The binder covered a surface of the target, a DUF4254 domain-containing protein from an unclassified Blastococcus, where one face of a helix adjoins loops bearing acidic, aromatic and aliphatic side chains. All structures and binding outcomes described here were computed rather than measured.

Target sequence: MADRTPTVVELMAEHTDAFLWNRSPDQQPDDDYVVDPAALGISPELVARLATWNVEWSRRALDLGGPGDRVVEAAAWAREGLRLAHRLQNEFDALGHDIDVRCAHDDDPRPLRERRGP

Starting minibinder, 87 residues: MSFEELSKKELIVGDGYYEDGTPFVKPYEDLYKELKEEANGKYTEKEVKILVVVFVRAAELAIKRKGSIDINKLIKNAFKFVDLILA

In silico complex, binder last:
């Protein structure tokens, strides 16, 4: 069906095996709302790190880990998410994609390209 | 969302459908029983509750983004993801 490259991609953890979401303002109802990073040429190493980051969130949210300081772990997890989002933006740019990356778990609304990486 | 929060509301209102076109609107208790039966003893009761959360979140996202869901595919994907996070 429609096979359009997204223009806005959001990194957002969820209880699914997907973590990249199409947020393009011009997307059509038949476009995929899940973005496949491998199909866009993102390195397998970054894809694996994103997947691990998402699983870590899901396990923590469902209380499957051992005891610990959940506030500190959540802050560290969110900081790692931002680092991964910056890296994803860099890989999209290097591949020539015109895609803006957003991180759902960071409060700064500026585009990542306008920010210093963490 | 926690299991406790989910158990207090009906799951899915709107455009979810089975393959035969019948609408999918289920209370949590009915979904839990169906998924427990589908799991056929593979999961503990706690793990079935996790399976429900995973399925509900996937269904809510699909309805929000596309307005409809492929129920069988979401169930299959929910089992796959639960196995991944329990591994």
């Amino acid at each position: 069906m429609a096979d359009r490259t997204p223009t806005v991609v959001e990194l957002m953890a969820e209880h699914t095996d997907a973590f990249l979401w199409n947020r393009s303002p011009d997307q059509q109802p038949d476009d995929d709302y899940v973005v496949d990073p491998a199909a866009l040429g993102i390195s397998p190493e970054l894809v694996a790190r994103l997947a691990t980051w998402n699983v870590e969130w899901s396990r923590r949210a469902l209380d499957l880990g051992g005891p610990g300081d959940r506030v500190v772990e959540a802050a560290a997890w969110a900081r790692e998410g931002l680092r991964l989002a910056h890296r994803l933006q860099n890989e999209f740019d290097a591949l020539g994609h015109d895609i803006d990356v957003r991180c759902a778990h960071d409060d700064d609304p500026r585009p990542l390209r306008e920010r210093r990486g963490p | 969302m926690s299991f406790e929060e989910l158990s207090k509301k009906e799951l899915i209102v709107g455009d979810g459908y089975y393959e035969d076109g019948t609408p999918f609107v289920k209370p949590y208790e009915d979904l839990y029983k169906e998924l427990k039966e589908e799991a056929n003893g593979k999961y503990t009761e706690k793990e079935v509750k996790i399976l429900v959360v995973v399925f509900v979140r996937a269904a809510e996202l699909a309805i929000k983004r596309k307005g409809s869901i492929d129920i069988n595919k979401l169930i299959k994907n929910a089992f796959k993801f639960v196995d991944l996070i329990l591994a």

Binder helix 3 ran from target Leu62 and Leu64, past Glu14 and His15, to Tyr33. Binder helix 4 met target His15 to Asp17 and the stretch from Val55 to Leu64. Every substitution below was made in the binder.

## Mutant 1

Carrying Val13→Ile/Lys66→Gly/Ala87→Lys, the modelled complex appeared less stable than the starting one. Gly66 lost the packing against target Tyr33, which may have outweighed a new hydrogen bond from the Lys87 backbone to target Arg59. Position 13 stayed outside the interface.

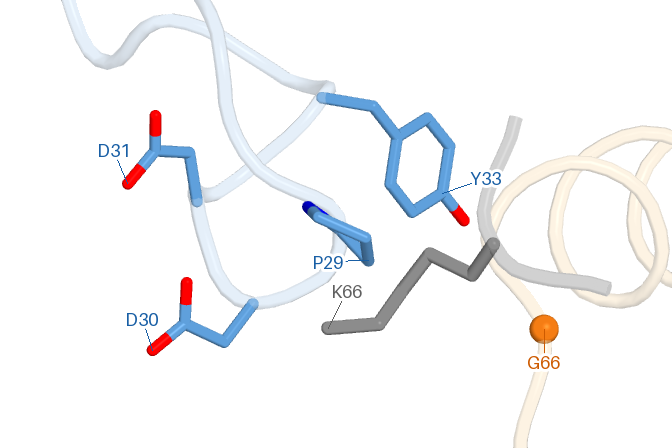
Lys66→Gly near target Asp31 and Tyr33, with the old side chain gray, the new residue orange and target residues blue. Dashes in these pictures mark polar contacts in a single prediction; the description keeps to bonds found in a majority of the models.

## Mutant 2

Val54→Thr/Arg65→Glu was likely a large setback. Val54 had rested against target His15, and Arg65 against target Tyr33, close to Arg23. Glutamate might have suited that positive neighbor, but the binder could not be placed reliably, leaving the cause unresolved.

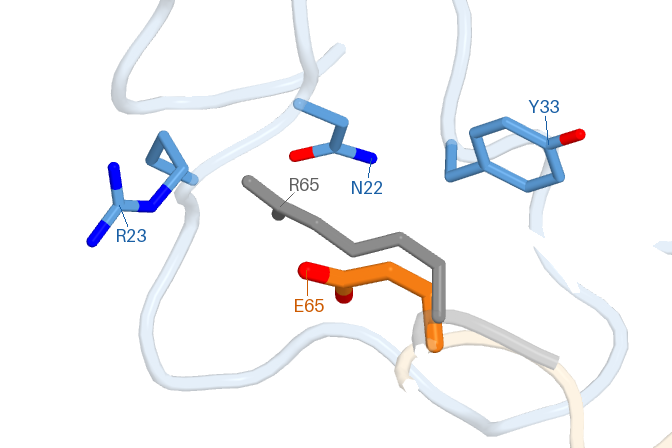
Arg65→Glu, overlaid on the earlier pose, near target Arg23 and Tyr33.

## Mutant 3

With Arg65→Asn/Ala87→Ser introduced, predicted affinity rose, and this mutant became the running best. Asn65 still packed against target Tyr33 but no longer held a positive charge near target Arg23. The Ser87 backbone gained a hydrogen bond to target Arg59. Reduced repulsion, the new bond or both may have helped.

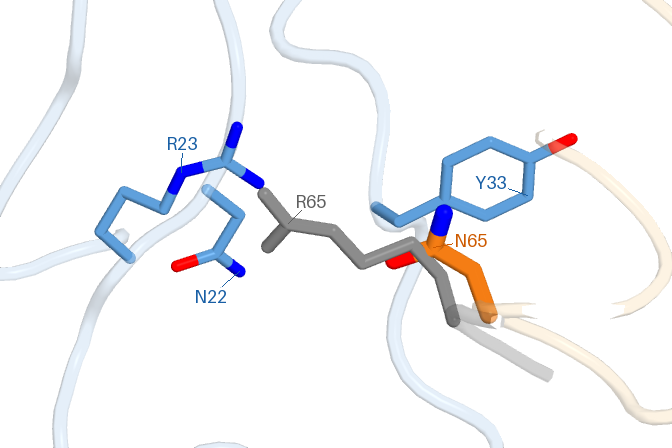
Arg65→Asn near target Asn22, Arg23 and Tyr33.

## Mutant 4

Leu61→Met/Phe81→Arg probably tightened binding in the model, and both substitutions were carried forward. Leu61 had contacted target Glu14 and Trp21, whereas the longer, flexible methionine reached Thr16, Ala18, Trp21 and Val34. Arg81 traded the broad packing of phenylalanine for hydrogen bonds to the backbone of target His15 and Thr16, a loop whose acidic residues plausibly suit arginine. Binder Asn65 also gained bonds to the backbone of target Tyr33 and Val34. Neither substitution was tested alone.

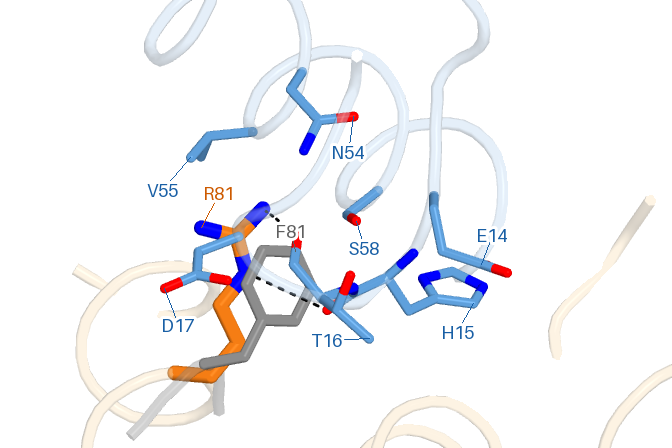
Phe81→Arg near target His15, Thr16, Asp17 and Ser58.

## Mutant 5

When Lys46→Leu/Ile85→Leu/Leu86→Tyr was applied, binding was expected to weaken greatly. Leu85 lost the packing against target Leu62 and the backbone bond to target Arg59. Tyr86 only grazed target Leu64, where leucine had fitted, and position 46 stayed marginal. The end of helix 4 may therefore be sensitive to side-chain shape.

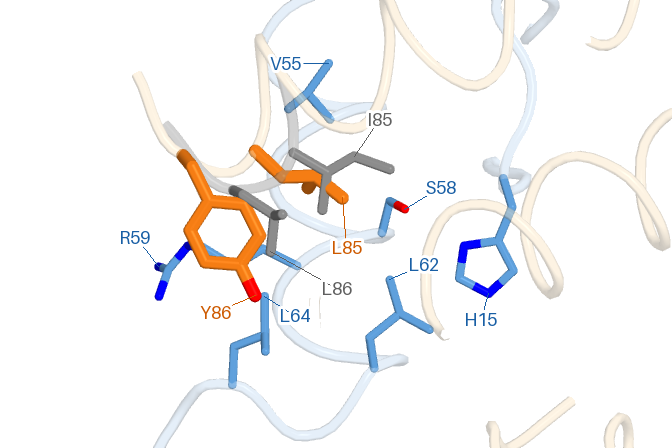
Ile85→Leu/Leu86→Tyr near target Arg59, Leu62 and Leu64.

## Mutant 6

The modelled Val53→Ser/Lys66→Glu mutant was seemingly a much weaker binder, with no dependable placement. Serine removed a hydrophobic contact partner of target His15. Lys66 had formed a salt bridge with target Asp32, which glutamate would presumably repel.

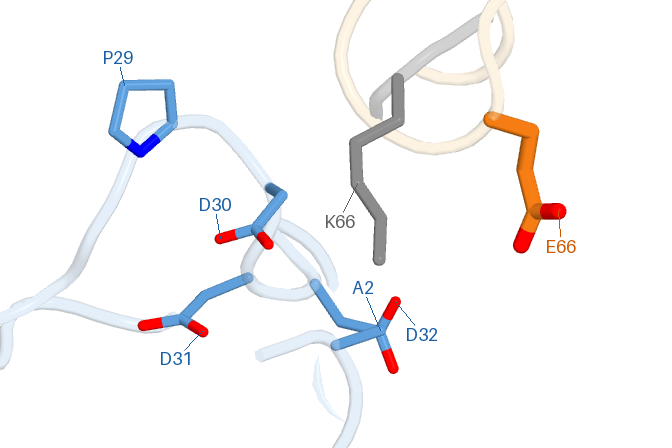
Lys66→Glu, overlaid on the earlier pose, near target Asp30, Asp31 and Asp32.

## Mutant 7

Carrying Met1→Phe/Lys66→Tyr, the predicted complex appeared far less stable than the running best. Tyr66 gave up the salt bridge to target Asp32, and binder Met61 lost contact with target Thr16 and Val34. Position 1 made no lasting contact, so the lost lysine was the likelier cause.

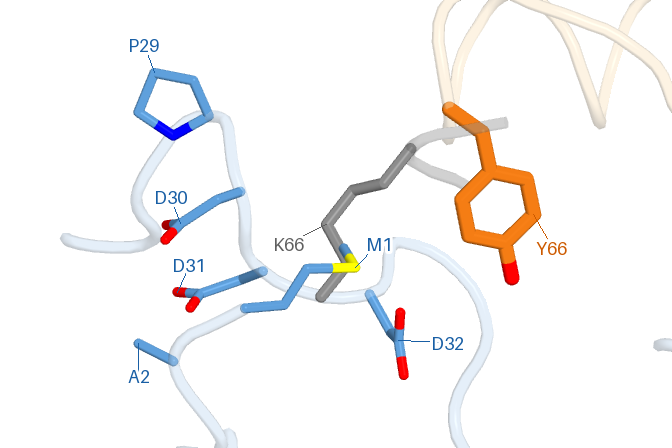
Lys66→Tyr near target Pro29 to Asp32.

## Mutant 8

Asn65→Arg/Ile75→Lys was likely a wash and was not kept. Arg65 still packed against target Tyr33 and Val34 but exchanged hydrogen bonds to their backbone for a salt bridge with target Asp32, perhaps an even trade. Position 75 remained off the interface.

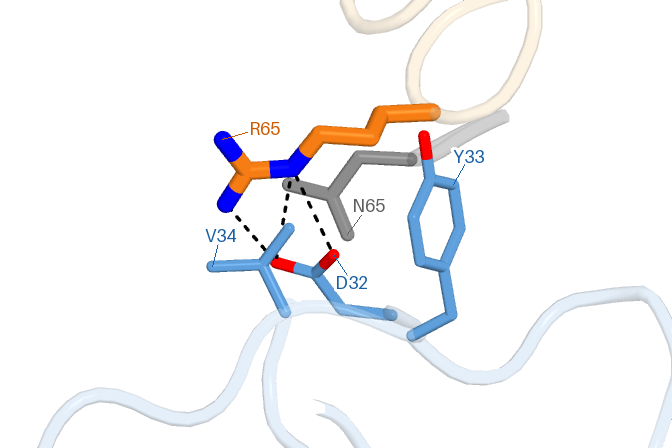
Asn65→Arg near target Asp32, Tyr33 and Val34.

## Mutant 9

With Lys66→Asn/Leu84→Gly/Ile85→Ala introduced, computed affinity fell sharply, and no reliable complex emerged. The substitutions removed the charge paired with target Asp32 and the hydrophobic bulk covering target Val55, Ser58 and Leu62. Glycine may also have loosened helix 4.

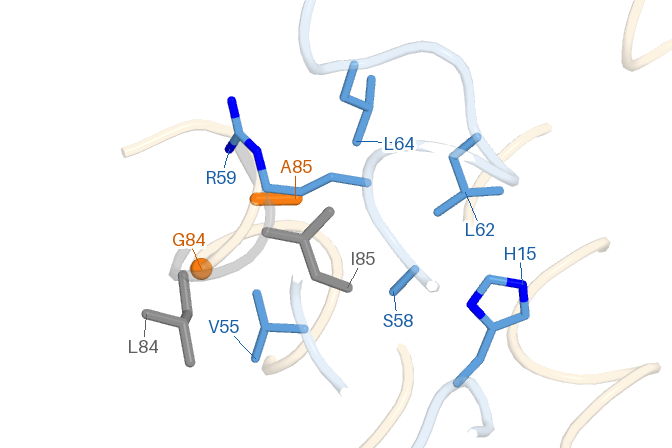
Leu84→Gly/Ile85→Ala near target Val55, Ser58, Arg59 and Leu62.

## Mutant 10

Met1→Arg/Ala58→Leu/Arg81→Lys probably left the modelled binder attached much less tightly. Leu58 packed more fully against target Thr16, and position 1 stayed uninvolved. Lys81 kept the bond to the backbone of target Thr16 but lost that to His15, while binder Leu86 lost its packing against target Leu64. Arginine's forked head may bridge this loop better, although crowding by Leu58 could not be excluded.

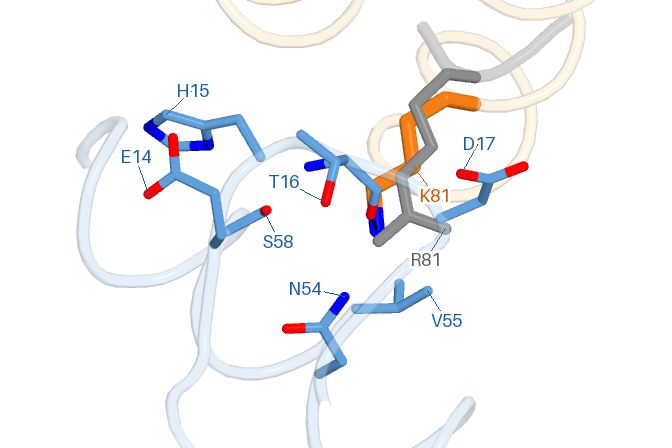
Arg81→Lys near target His15, Thr16 and Asp17.

## Mutant 11

When Arg57→Met/Leu86→Tyr was applied, binding was predicted to weaken severely, and the binder's position became uncertain. Uncharged methionine could not replace the salt bridge from Arg57 to target Glu14. Tyrosine again replaced the leucine facing target Leu64, so either change may have contributed.

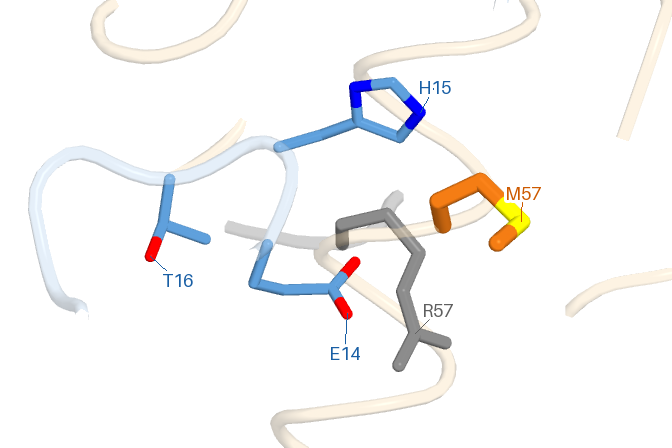
Arg57→Met near target Glu14, His15 and Thr16.

## Mutant 12

Modelled with the target, the Leu6→Tyr/Tyr43→Phe mutant was seemingly a weaker binder. Neither position touched the target consistently before or after, so the contacts did not explain the result.

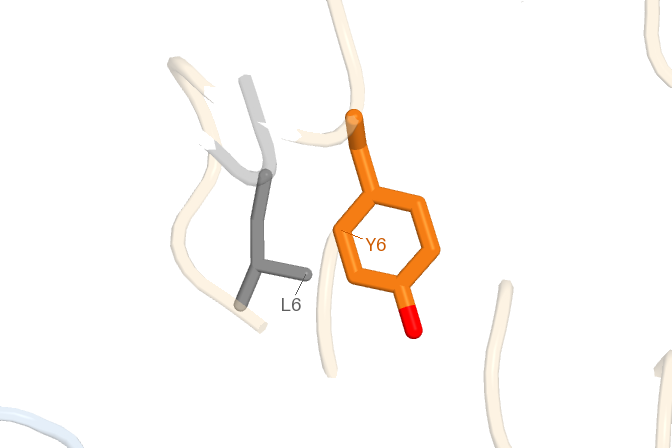
Leu6→Tyr, with the old binder overlaid on the new pose and no target residue near enough to draw.

## Mutant 13

Carrying Ile50→Lys/Ile85→Leu, the computed complex appeared far less stable than the running best and lacked a well-defined arrangement. Ile50 had lain against target Leu62 and Leu64, where burying a charge would probably be costly. Ile85→Leu also featured in mutant 5 and may have shared responsibility.

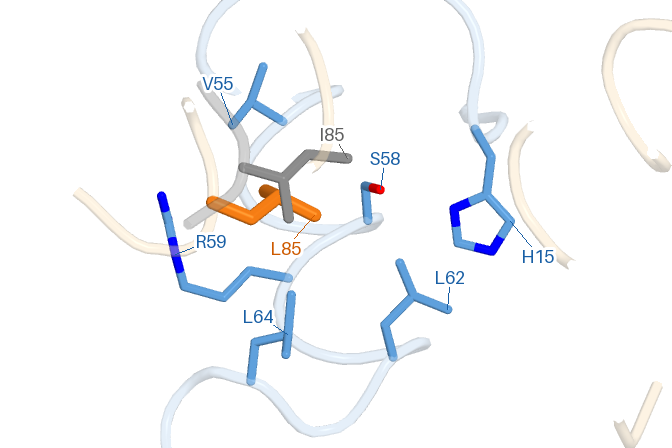
Ile85→Leu near target Ser58, Arg59 and Leu62.

## Mutant 14

Ile50→Thr/Arg81→His/Leu84→Ile was likely a major setback, and the binder shifted. The smaller, more polar Thr50 left target Leu64 and only brushed Leu62. His81 gained a hydrogen bond to target Ser58 but lost the one to the His15 backbone. Ile84 still met target Val55 but lost its backbone bond to Arg59. Any of these losses could have mattered.

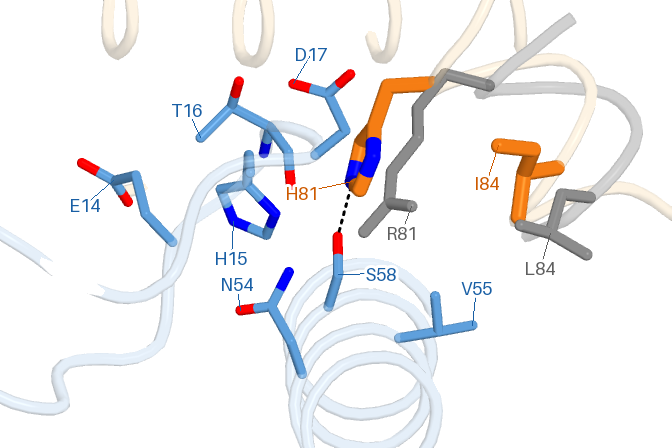
Arg81→His/Leu84→Ile near target His15, Thr16, Val55 and Ser58.

## Mutant 15

With Glu38→Ser/Ile50→Val/Asn65→Arg introduced, predicted affinity rose, giving a new running best. Val50 preserved the packing against target Leu62 and Leu64, while nearby binder Lys46 engaged target Asp63 and Leu64, and binder Val53 reached target Leu62. Arg65 again paired with target Asp32. Since that pairing brought no net gain in mutant 8, the benefit may have come from a closer fit around the smaller valine, or from removing a negative charge at position 38, outside the interface.

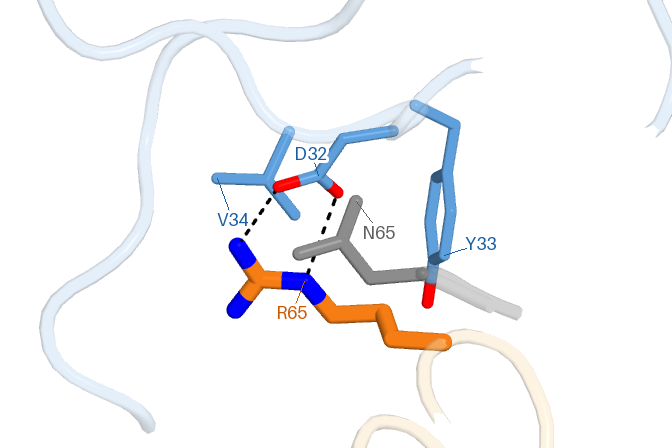
Asn65→Arg beside target Asp32, Tyr33 and Val34.

## Mutant 16

Val54→Met/Arg57→Pro/Lys64→Arg probably made modelled binding much looser. Met54 gained packing against target His15 and Leu62, and Arg64 stayed on target Tyr33. Pro57, however, lost the salt bridge to target Glu14 and may have distorted helix 3, because proline cannot donate a helical hydrogen bond.

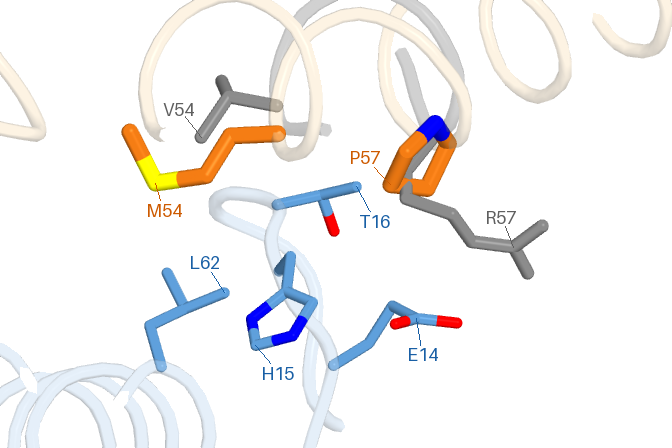
Val54→Met/Arg57→Pro near target Glu14, His15 and Leu62.

## Mutant 17

When Met61→Ile/Arg81→Ile/Ile85→Val was applied, binding was expected to weaken drastically, and the binder had no clear placement. The shorter, β-branched side chains may have failed to reach target Trp21 from position 61 and Ser58 from position 85. Ile81 also lacked side-chain donors for the backbone of target His15 and Thr16.

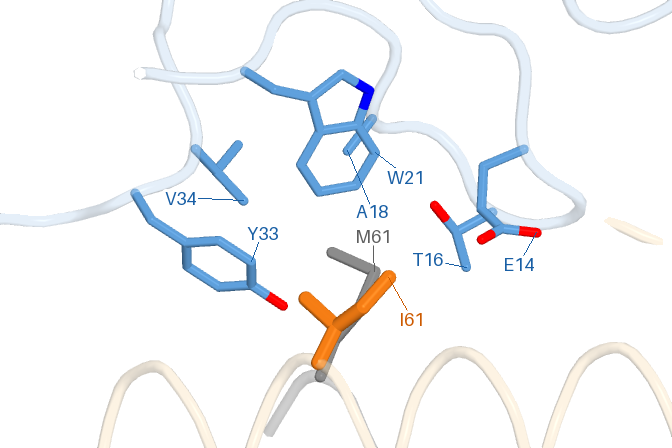
Met61→Ile near target Thr16, Ala18 and Trp21.

## Mutant 18

The Val53→Asp/Ala58→Gln mutant was seemingly a far weaker binder in the model, with no trustworthy binding geometry. Val53 had contacted target His15 and Leu62, where aspartate would probably be costly to bury. Gln58 added bulk where alanine had just reached target Thr16.

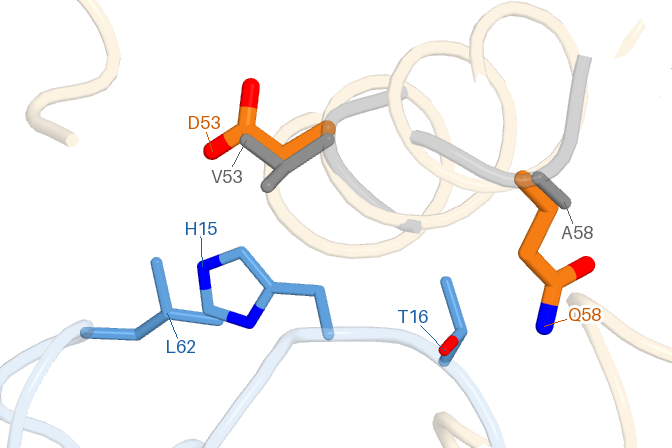
Val53→Asp/Ala58→Gln near target His15, Thr16 and Leu62.

## Final design and target preferences

Mutant 15 was the overall best and was predicted to bind far better than the starting design. It carried Glu38→Ser/Ile50→Val/Leu61→Met/Phe81→Arg/Ala87→Ser, with position 65 back at arginine.

Final sequence: MSFEELSKKELIVGDGYYEDGTPFVKPYEDLYKELKESANGKYTEKEVKVLVVVFVRAAEMAIKRKGSIDINKLIKNAFKRVDLILS

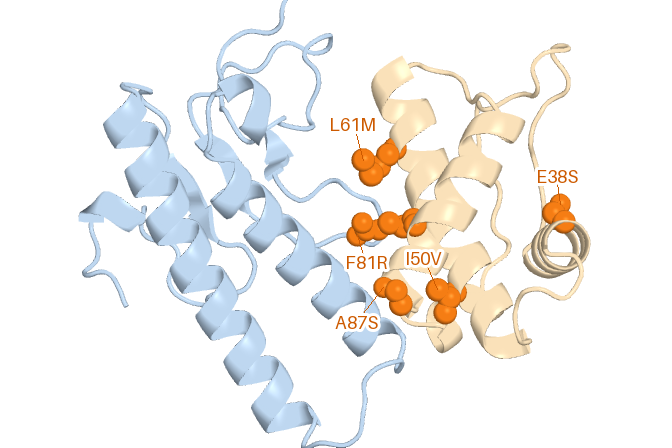
The final complex, with the target pale blue, the binder pale orange and side chains that differ from the start as orange spheres.

The predictions favored aliphatic side chains around the target helix and its adjoining loop. Binder Val50 and Val53 covered target Leu62, Leu64 and His15, while binder Leu84, Ile85 and Leu86 met target Val55, Ser58 and Leu64. The binder's C-terminal backbone bonded to target Arg59, and a flexible methionine at binder position 61 fitted target Thr16 and Trp21.

Along the acidic loops, the predictions favored long, basic side chains: binder Lys46 at target Asp63, Arg57 at target Glu14, Arg65 at target Asp32 and Tyr33, and Arg81 at the backbone of target His15 and Thr16. Asparagine also served at position 65.

They disfavored mutants with polar residues at binder positions 50 and 53, replacements for Arg57, Lys66 or Arg81, larger residues at 58, or reshaped side chains at 84 to 86. Because every mutant combined substitutions, each positional preference remains an inference.